Mutating a minibinder against a Paracoccus tibetensis anti-anti-sigma factor

The target was the anti-anti-sigma regulatory factor (antagonist of anti-sigma factor) of Paracoccus tibetensis, and the binder was an 88-residue minibinder. All structures and outcomes described here were computed, and none was measured in an assay.

Target sequence: MPSLSLPEALDRTTVSAFASTLLASRGEALLLDASPLRRLSALGLEMLVSASKQWTDDGKEFRIDGWRDDVAGVLEQLGGNASMLNAERMS

Starting binder sequence: MSEEEAYKEMLKLAKEFEEKGDKKILEKFLKFVEFLYRKGKVSELAYEVIKLLAEGGGPKAFDVPKKEIILWFMKAVAKNVEKALEEE

This is the structural model for those sequences.
């Protein structure tokens, strides 16, 4: 399973480039390391959720591990734990 | 308008959006999200993502329909509001 690290920030200046990096791995199961990420914008969140759904629609695993506690806390305030960004299982 | 009434309107709009996919429904949903954000019942990130989606979203990088992404966030934010109201 290939792995990629998230950048320090996912915002207007980084989101498109990172999405292009993810697209280059499409068709394979993917593991993202969230430990470098300090700042998550709405743009970044939309992009990550979109990627998760794309991998799920492709029938491939999409997993994000290593969230910092502060970022994980923000994600939990969106009505769920890491399951939103660990790609819900699809049939 | 009470916080509970705003929450129930959000549920109604999410169901209507699932049926119709109309951007105007999302715009109405955003107004209730904004009201609840100002009441401390919606996080800043949740408010900002609904606002972003109502404005057309970010660049389309993947082949997932925008309707599915929007509906997913509408449901997630509504669930967050439900939990916040139960705890207050």
């Amino acid at each position: 399973m290939p792995s990629l690290s998230l950048p320090e920030a996912l915002d207007r200046t980084t989101v498109s480039a990172f999405a292009s990096t993810l697209l280059a791995s499409r068709g394979e199961a993917l593991l993202l390391d969230a430990s470098p990420l300090r700042r998550l914008s709405a743009l970044g969140l939309e992009m990550l959720v979109s990627a998760s759904k794309q991998w799920t629609d492709d029938g491939k695993e999409f997993r994000i591990d290593g969230w910092r506690d502060d970022v994980a806390g923000v994600l939990e305030q969106l009505g769920g734990n890491a399951s939103m960004l660990n790609a819900e299982r699809m049939s | 308008m009470s916080e509970e009434e705003a929450y129930k309107e959000m549920l109604k709009l999410a169901k209507e959006f699932e049926e119709k996919g109309d951007k105007k429904i999302l715009e109405k949903f955003l107004k209730f999200v904004e009201f609840l954000y100002r009441k401390g019942k919606v996080s800043e990130l949740a408010y900002e993502v609904i606002k972003l989606l109502a404005e057309g979203g970010g660049p389309k990088a993947f082949d997932v329909p925008k309707k599915e992404i929007i509906l997913w966030f509408m449901k997630a934010v509504a669930k967050n509001v439900e939990k916040a109201l139960e705890e207050e």

The target's site was mostly helical. Its central stretch, L40 to D57, mixed nonpolar side chains with polar ones such as E46, K53 and Q54. Around it lay A19, L22 and L23, and a segment running from V74 into a loop containing G79 and G80. The binder faced this surface with its third and fourth helices and the loop between them.

Trial 1 applied Y7V/K66L/N80G to the starting design. Binder Y7 had no steady target contact, K66 formed a salt bridge with target E46, and N80 hydrogen-bonded to the backbone of target Q77. The calculation favored the variant, which became the running best. L66 and G80 only grazed the target, but binder A76 gained a backbone-to-backbone hydrogen bond with target G79. Removing the side chain at position 80 may have let the fourth helix settle closer, though no mutation was tested alone.

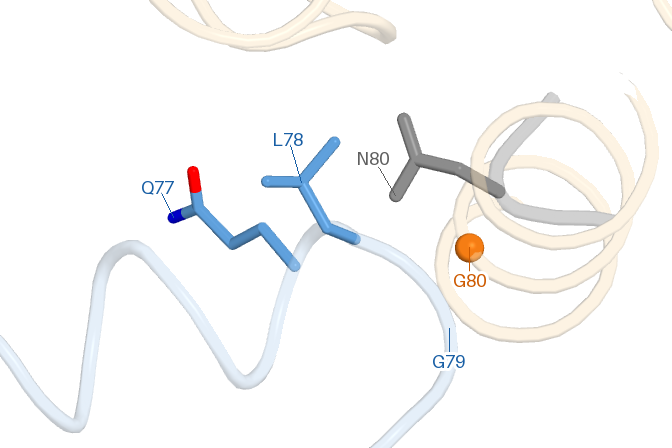
Binder N80G near target Q77, L78 and G79, with the old side chain gray, the new residue orange and target residues blue. The close-ups each come from a single predicted structure, whose polar contacts are dashed; the discussion ignores those that don't recur across predictions.

Trial 2 introduced A14V/F17Y/G57K. Binder A14 and F17, in the first helix, had no lasting target contact, while loop residue G57 brushed target E46. The result was a predicted loss. K57 found no steady partner, and neighboring G58 lost its backbone hydrogen bond to target E46. Glycine allows backbone angles that other residues resist, so replacing it may have distorted the loop.

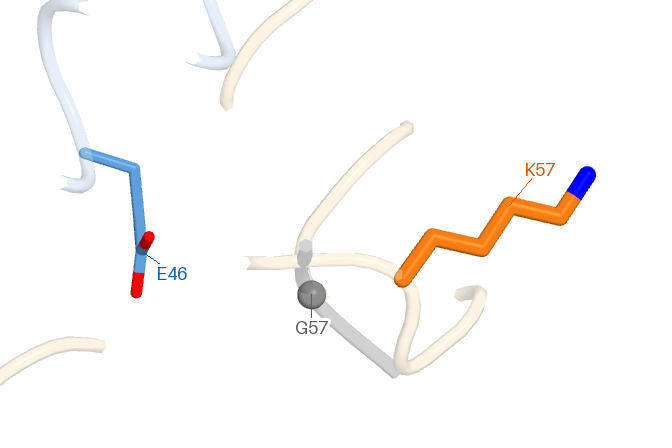
Binder G57K beside target E46.

In trial 3, F62K/K83Y changed a binder loop phenylalanine nestled among target A19, L22, L23, M47, S50, A51 and Q54, and a lysine that skimmed target G80. The pair was strongly disfavored by the calculation. The binder shifted, Y83 made no steady contact, and K62 reached only target L23, R26 and Q54. Lysine probably suited this largely nonpolar pocket poorly, especially with the positive R26 nearby.

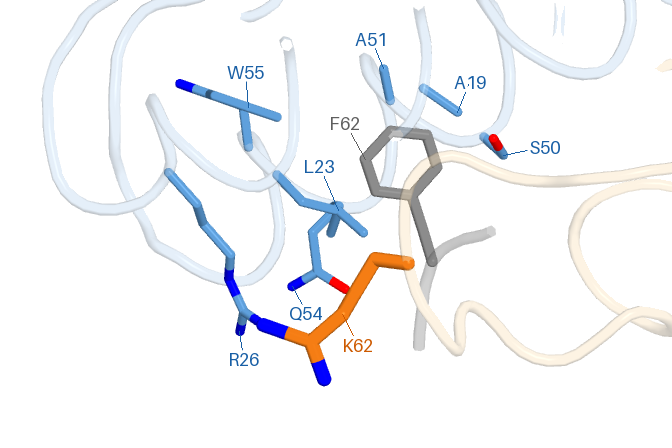
Binder F62K among target A19, L23, R26 and Q54.

Trial 4 combined V49L/G57K/K79R. Binder V49 rested on target A42, G57 lay at the edge of target E46, and K79 leaned on target G79. A large predicted loss followed. Binder L49 added contact with target L45, but R79 had no steady partner. The bond from binder G58 to target E46 vanished again, strengthening the suspicion that G57K disturbed the loop.

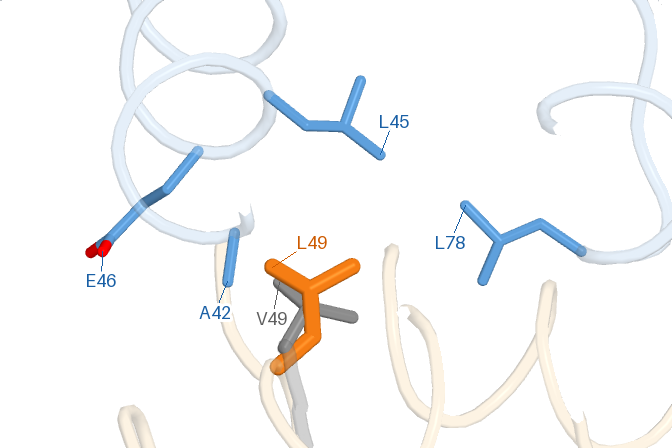
Binder V49L near target A42, L45 and E46.

Trial 5 tested F62Y/F73Y/A76G. Binder F62 occupied its pocket, F73 lay against target L45, E46 and V49, and A76 held the backbone bond to target G79. The calculation disfavored this set heavily. Y62 lacked the contacts with target L22 and M47, and G76 lost the backbone bond, although Y73 hydrogen-bonded to the backbone of target L45 and E46. Burying hydroxyl groups may have cost more than the new bonds returned, and glycine may have loosened the helix.

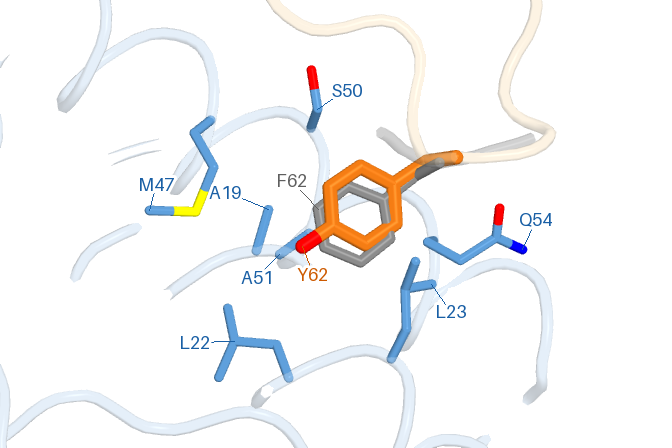
Binder F62Y among target A19, L22, L23, M47 and Q54.

The mutations in trial 6 were V49A/L53R/E68D, at binder residues that touched target A42, E46 and K53, respectively. They brought a large predicted loss. R53 formed a salt bridge with target E46, but binder G58 lost its bond to that glutamate, and the shorter A49 and D68 hardly reached their partners. The new charge pair apparently could not repay the lost packing and hydrogen bond.

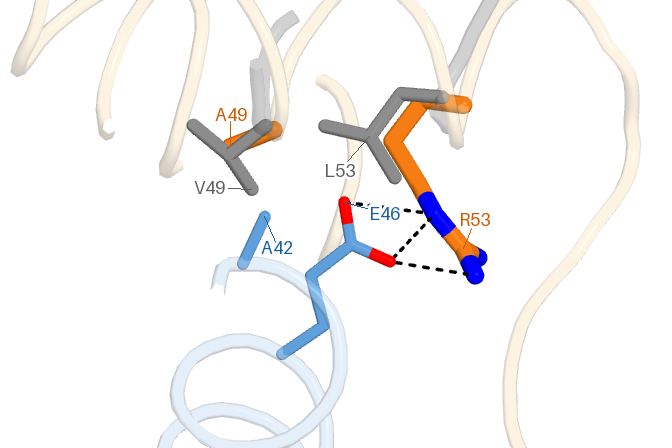
Binder L53R and V49A beside target A42 and E46.

Trial 7 made V49M/L53Y/D63E. Binder V49 and L53 sat against target A42 and E46, and D63 shared a backbone hydrogen bond with target Q54. The variant was strongly disfavored. It could not be placed reliably on the target, so there were no contacts to explain the loss.

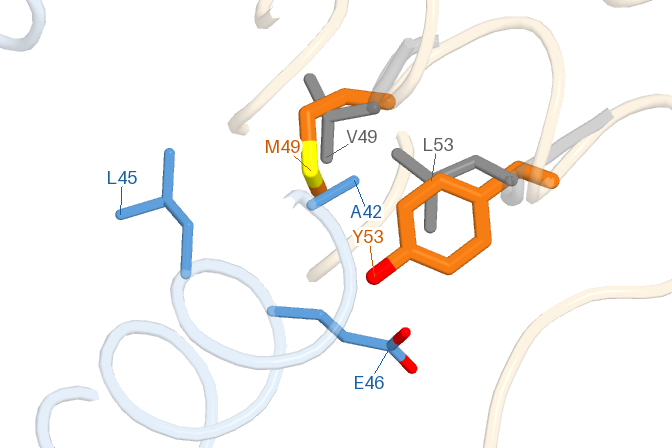
Binder V49M and L53Y with target A42, L45 and E46.

In trial 8, F62M/K83H replaced the binder's pocket phenylalanine and the lysine lying loosely by target G80. The predicted loss was large, and no dependable bound arrangement emerged. If position 62 was responsible, a flexible nonpolar chain was no substitute for a flat, rigid ring.

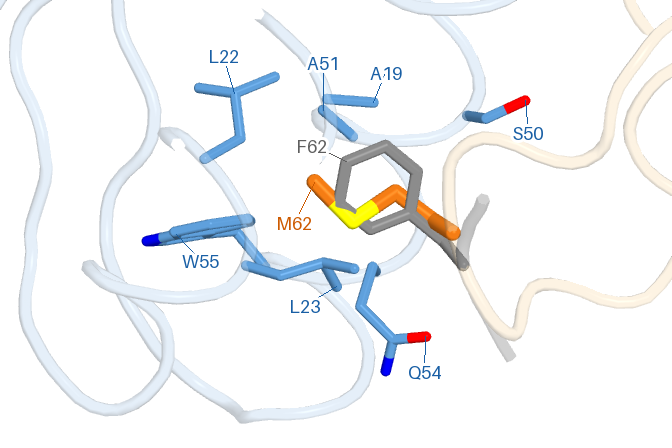
Binder F62M with target A19, L22, L23 and Q54.

Trial 9 paired P59S/A76V. Binder P59 made only glancing contact with target S16 and L43, while A76 was bonded through its backbone to target G79. This gave a predicted gain and a new running best. S59 hydrogen-bonded to target E46 through both backbone and side chain and touched target M47. V76 traded the backbone bond for packing against target L78 and G79. Better anchoring of the loop, fuller nonpolar contact or both could have accounted for the gain.

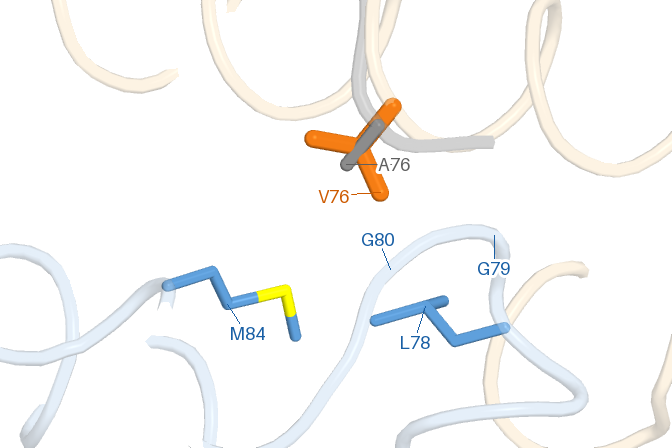
Binder A76V near target L78, G79, G80 and M84.

Trial 10 brought in L45F/D63Y/V77R. Binder L45 contacted target A42, L45 and V74, D63 held its bond to target Q54, and V77 grazed target L78. The calculation disfavored the variant by a wide margin. F45 spread onto target S41 and L78, and R77 bonded to the backbone of target Q77 and L78, but Y63 lost the Q54 bond. That bond may have mattered, though the contacts did not clearly explain so large a loss.

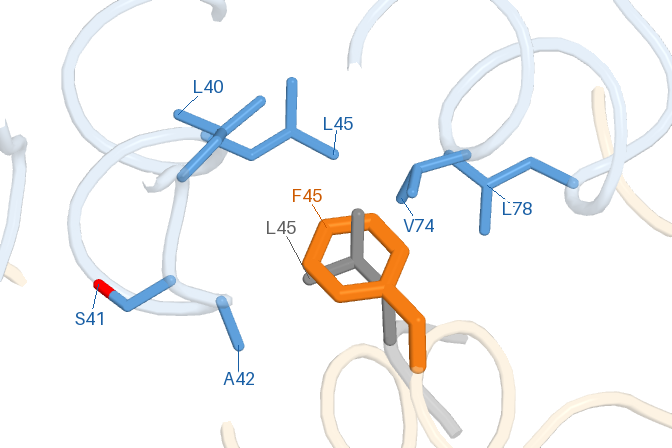
Binder L45F among target S41, A42, L45, V74 and L78.

Trial 11 tried V49M/D63E/V64I. Binder V49 touched target A42, D63 bonded to target Q54, and V64 lay against target K53 and Q54. The prediction was essentially unchanged, and the running best stayed. M49 extended to target L45 and E46, and binder E63 and E68 formed salt bridges with target R26 and K53, while F62 lost target A19. Exposed salt bridges often add little because water competes for the charges. Since V49M/D63E was tolerated here, L53Y became the likelier culprit in trial 7, although the parent designs differed.

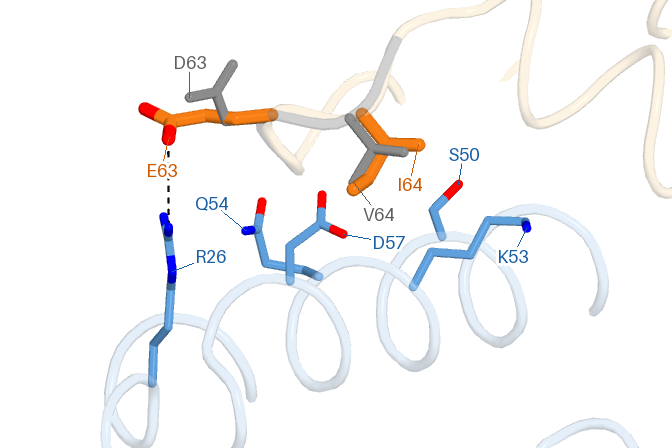
Binder V64I and D63E near target R26, K53 and Q54.

In trial 12, A46F/L52Q altered the binder's third helix, where A46 met target L78 and L52 covered target A42 and L43. The outcome was a predicted loss. F46 reached target L45 and L75 as well, but Q52 kept only L43. Binder S59 lost its side-chain bond to target E46, and V76 slipped off target L78. The ring may have crowded its neighbors, while glutamine probably matched the nonpolar patch less well.

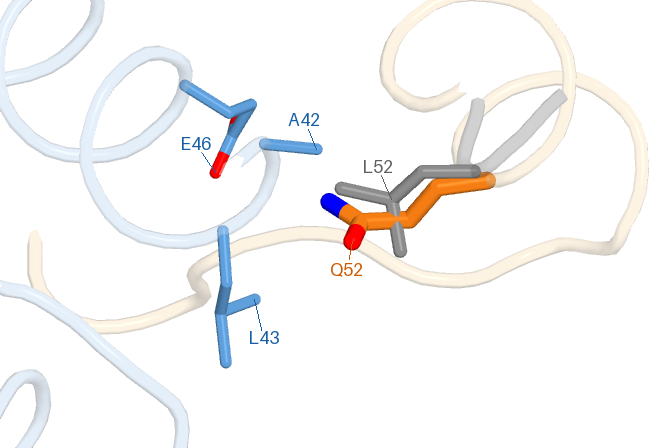
Binder L52Q beside target A42, L43 and E46.

Trial 13 examined V49P/V76Y/K79N. Binder V49 sat on target A42, V76 on target L78 and G79, and K79 just reached G79. The set was strongly disfavored. Y76 bonded to the backbone of target L75 and touched L78 and M84, while N79 had no steady contact. P49 still met target A42, but binder L45 no longer did, plausibly because proline distorted the third helix.

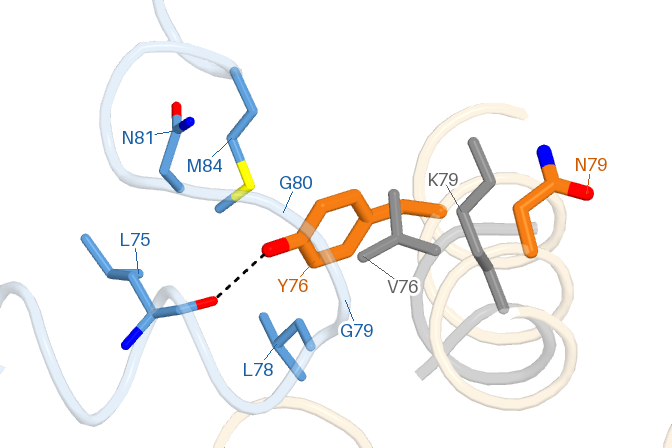
Binder V76Y and K79N near target L75, L78, G79 and M84.

Trial 14 exchanged nonpolar residues through L45I/L52F/F73M. Binder L45 and L52 shared target A42, among other partners, and F73 covered target L45, E46 and V49. The calculation disfavored the exchange. Neither I45 nor F52 kept A42, M73 met only target L45 and L78, and binder S59 lost its side-chain bond to target E46. Shape seemed to matter here as well as hydrophobicity.

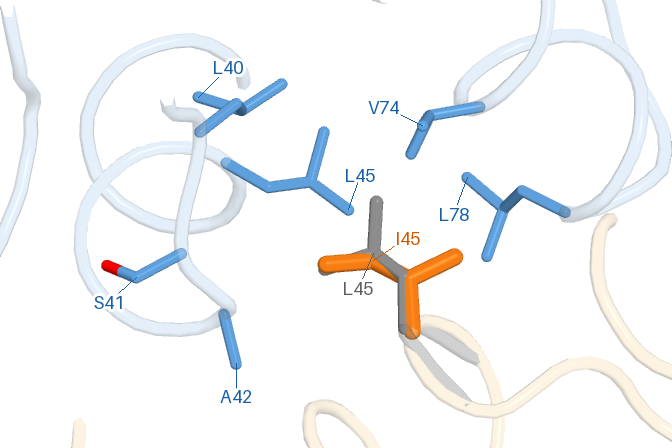
Binder L45I among target A42, L45, V74 and L78.

Trial 15 used F62I/D63S, changing the binder's pocket residue and its neighbor bonded to target Q54. The predicted loss was large, with no trustworthy placement of the binder. Branched isoleucine may have been unable to fill the ring's space, although D63S could have contributed.

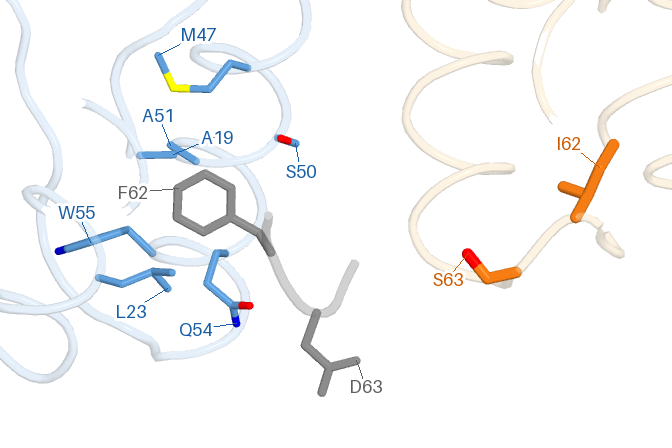
Binder F62I and D63S, laid onto the earlier design's pose, with target L23, M47 and Q54.

Trial 16 consisted of A46G/W72F/K83R. Binder A46 touched target L78, W72 lay across target V49, K53 and M84, and K83 by then had no steady partner. Favored by the calculation, this variant became the running best. F72 kept the tryptophan's partners, and G46 only brushed L78. R83 formed a salt bridge with target E76 and hydrogen bonds to the backbone of E76, G79 and G80. Arginine can donate several hydrogen bonds at once, making it a plausible source of the gain, though its effect was not isolated.

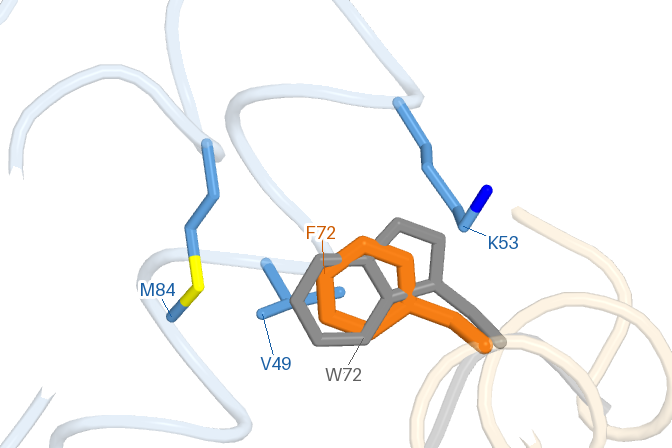
Binder W72F against target V49, K53 and M84.

In trial 17, F72L/F73R/R83F replaced the binder's two rings over target V49 and the arginine bonded around target E76. A large predicted loss resulted, and the binder's position became uncertain. The set probably put a charge against nonpolar surface, and phenylalanine could not have supplied arginine's side-chain hydrogen bonds.

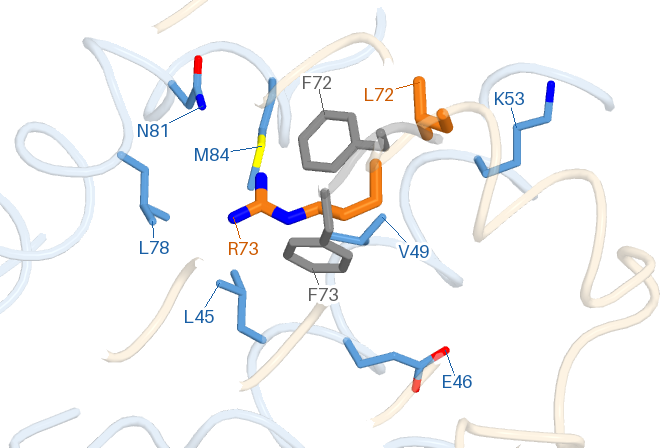
Binder F73R and F72L with target L45, E46, V49 and M84.

Trial 18 introduced A61P/V76S/R83K. Binder A61 skimmed target A19 and L23, V76 rested on target L78 and G79, and R83 held its network around target E76. The variant was disfavored. P61 settled against A19 and S76 bonded to the L78 backbone, but K83 scarcely reached E76, and binder S59 lost its side-chain bond to target E46. Positive charge alone seemed insufficient to reproduce arginine's contacts.

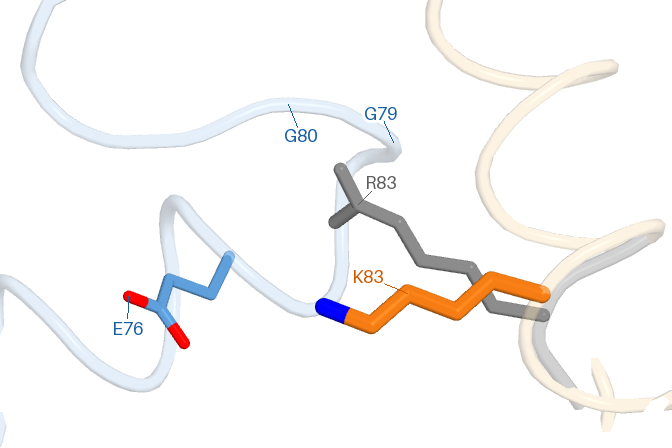
Binder R83K near target E76, G79 and G80.

Trial 19 tested F62E/I69M/V77I. Binder F62 filled its pocket, I69 touched target E46 and S50, and V77 lay lightly against target L78. The calculation strongly disfavored the variant and gave no reliable bound structure. The cost of burying glutamate in a mostly nonpolar pocket was a likely cause.

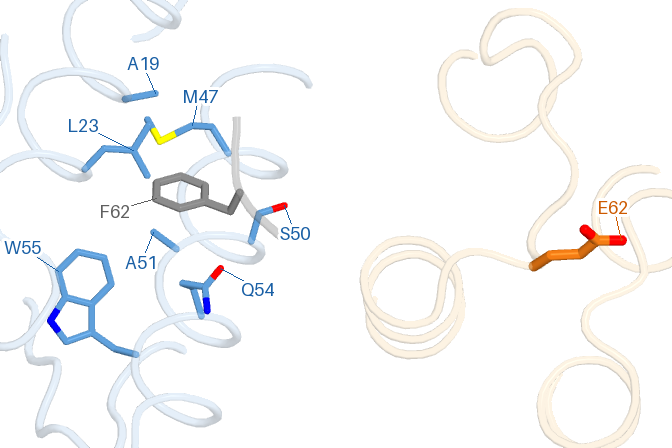
Binder F62E, laid onto the earlier design's pose, with target A19, L23, M47 and Q54.

The overall best design came from trial 16 and carried Y7V/A46G/P59S/K66L/W72F/A76V/N80G/K83R. It showed a large predicted gain over the start and had a confidently modelled interface.

Final binder sequence: MSEEEAVKEMLKLAKEFEEKGDKKILEKFLKFVEFLYRKGKVSELGYEVIKLLAEGGGSKAFDVPLKEIILFFMKVVAKGVERALEEE

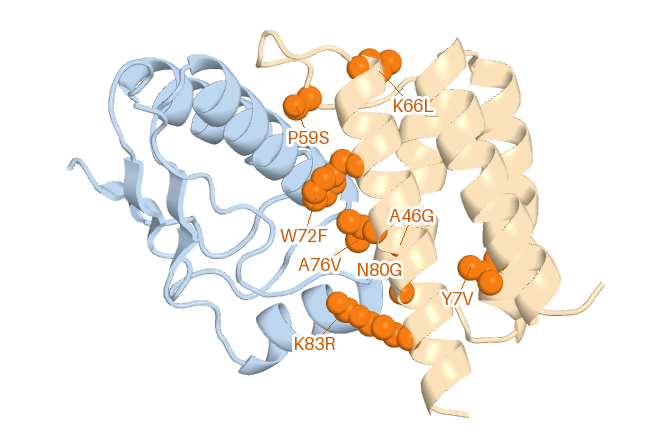
The final complex, with the target pale blue, the binder pale orange and side chains that differ from the start as orange spheres.

The predictions favored a binder with phenylalanine at position 62, in the pocket lined by target A19, L22, L23 and M47. Every replacement, even tyrosine, came with a large predicted loss, though always alongside other mutations. They also favored aliphatic residues at binder 45, 49 and 52 around target A42, aromatic rings at 72 and 73 over target V49, and a compact valine at 76 against target L78. The preferred polar contacts were binder S59 with target E46, the backbone bond between binder 63 and target Q54, and binder R83 with target E76 and the nearby backbone.

The calculations argued for keeping glycine at binder 57, and possibly at 80, and for avoiding charge at 62 or 73, proline in the third helix and large rings at 45, 46, 52, 53 or 76. These were inferences from mutations made in groups. Added salt bridges or broader contact often brought no predicted gain when existing packing or loop hydrogen bonds were given up.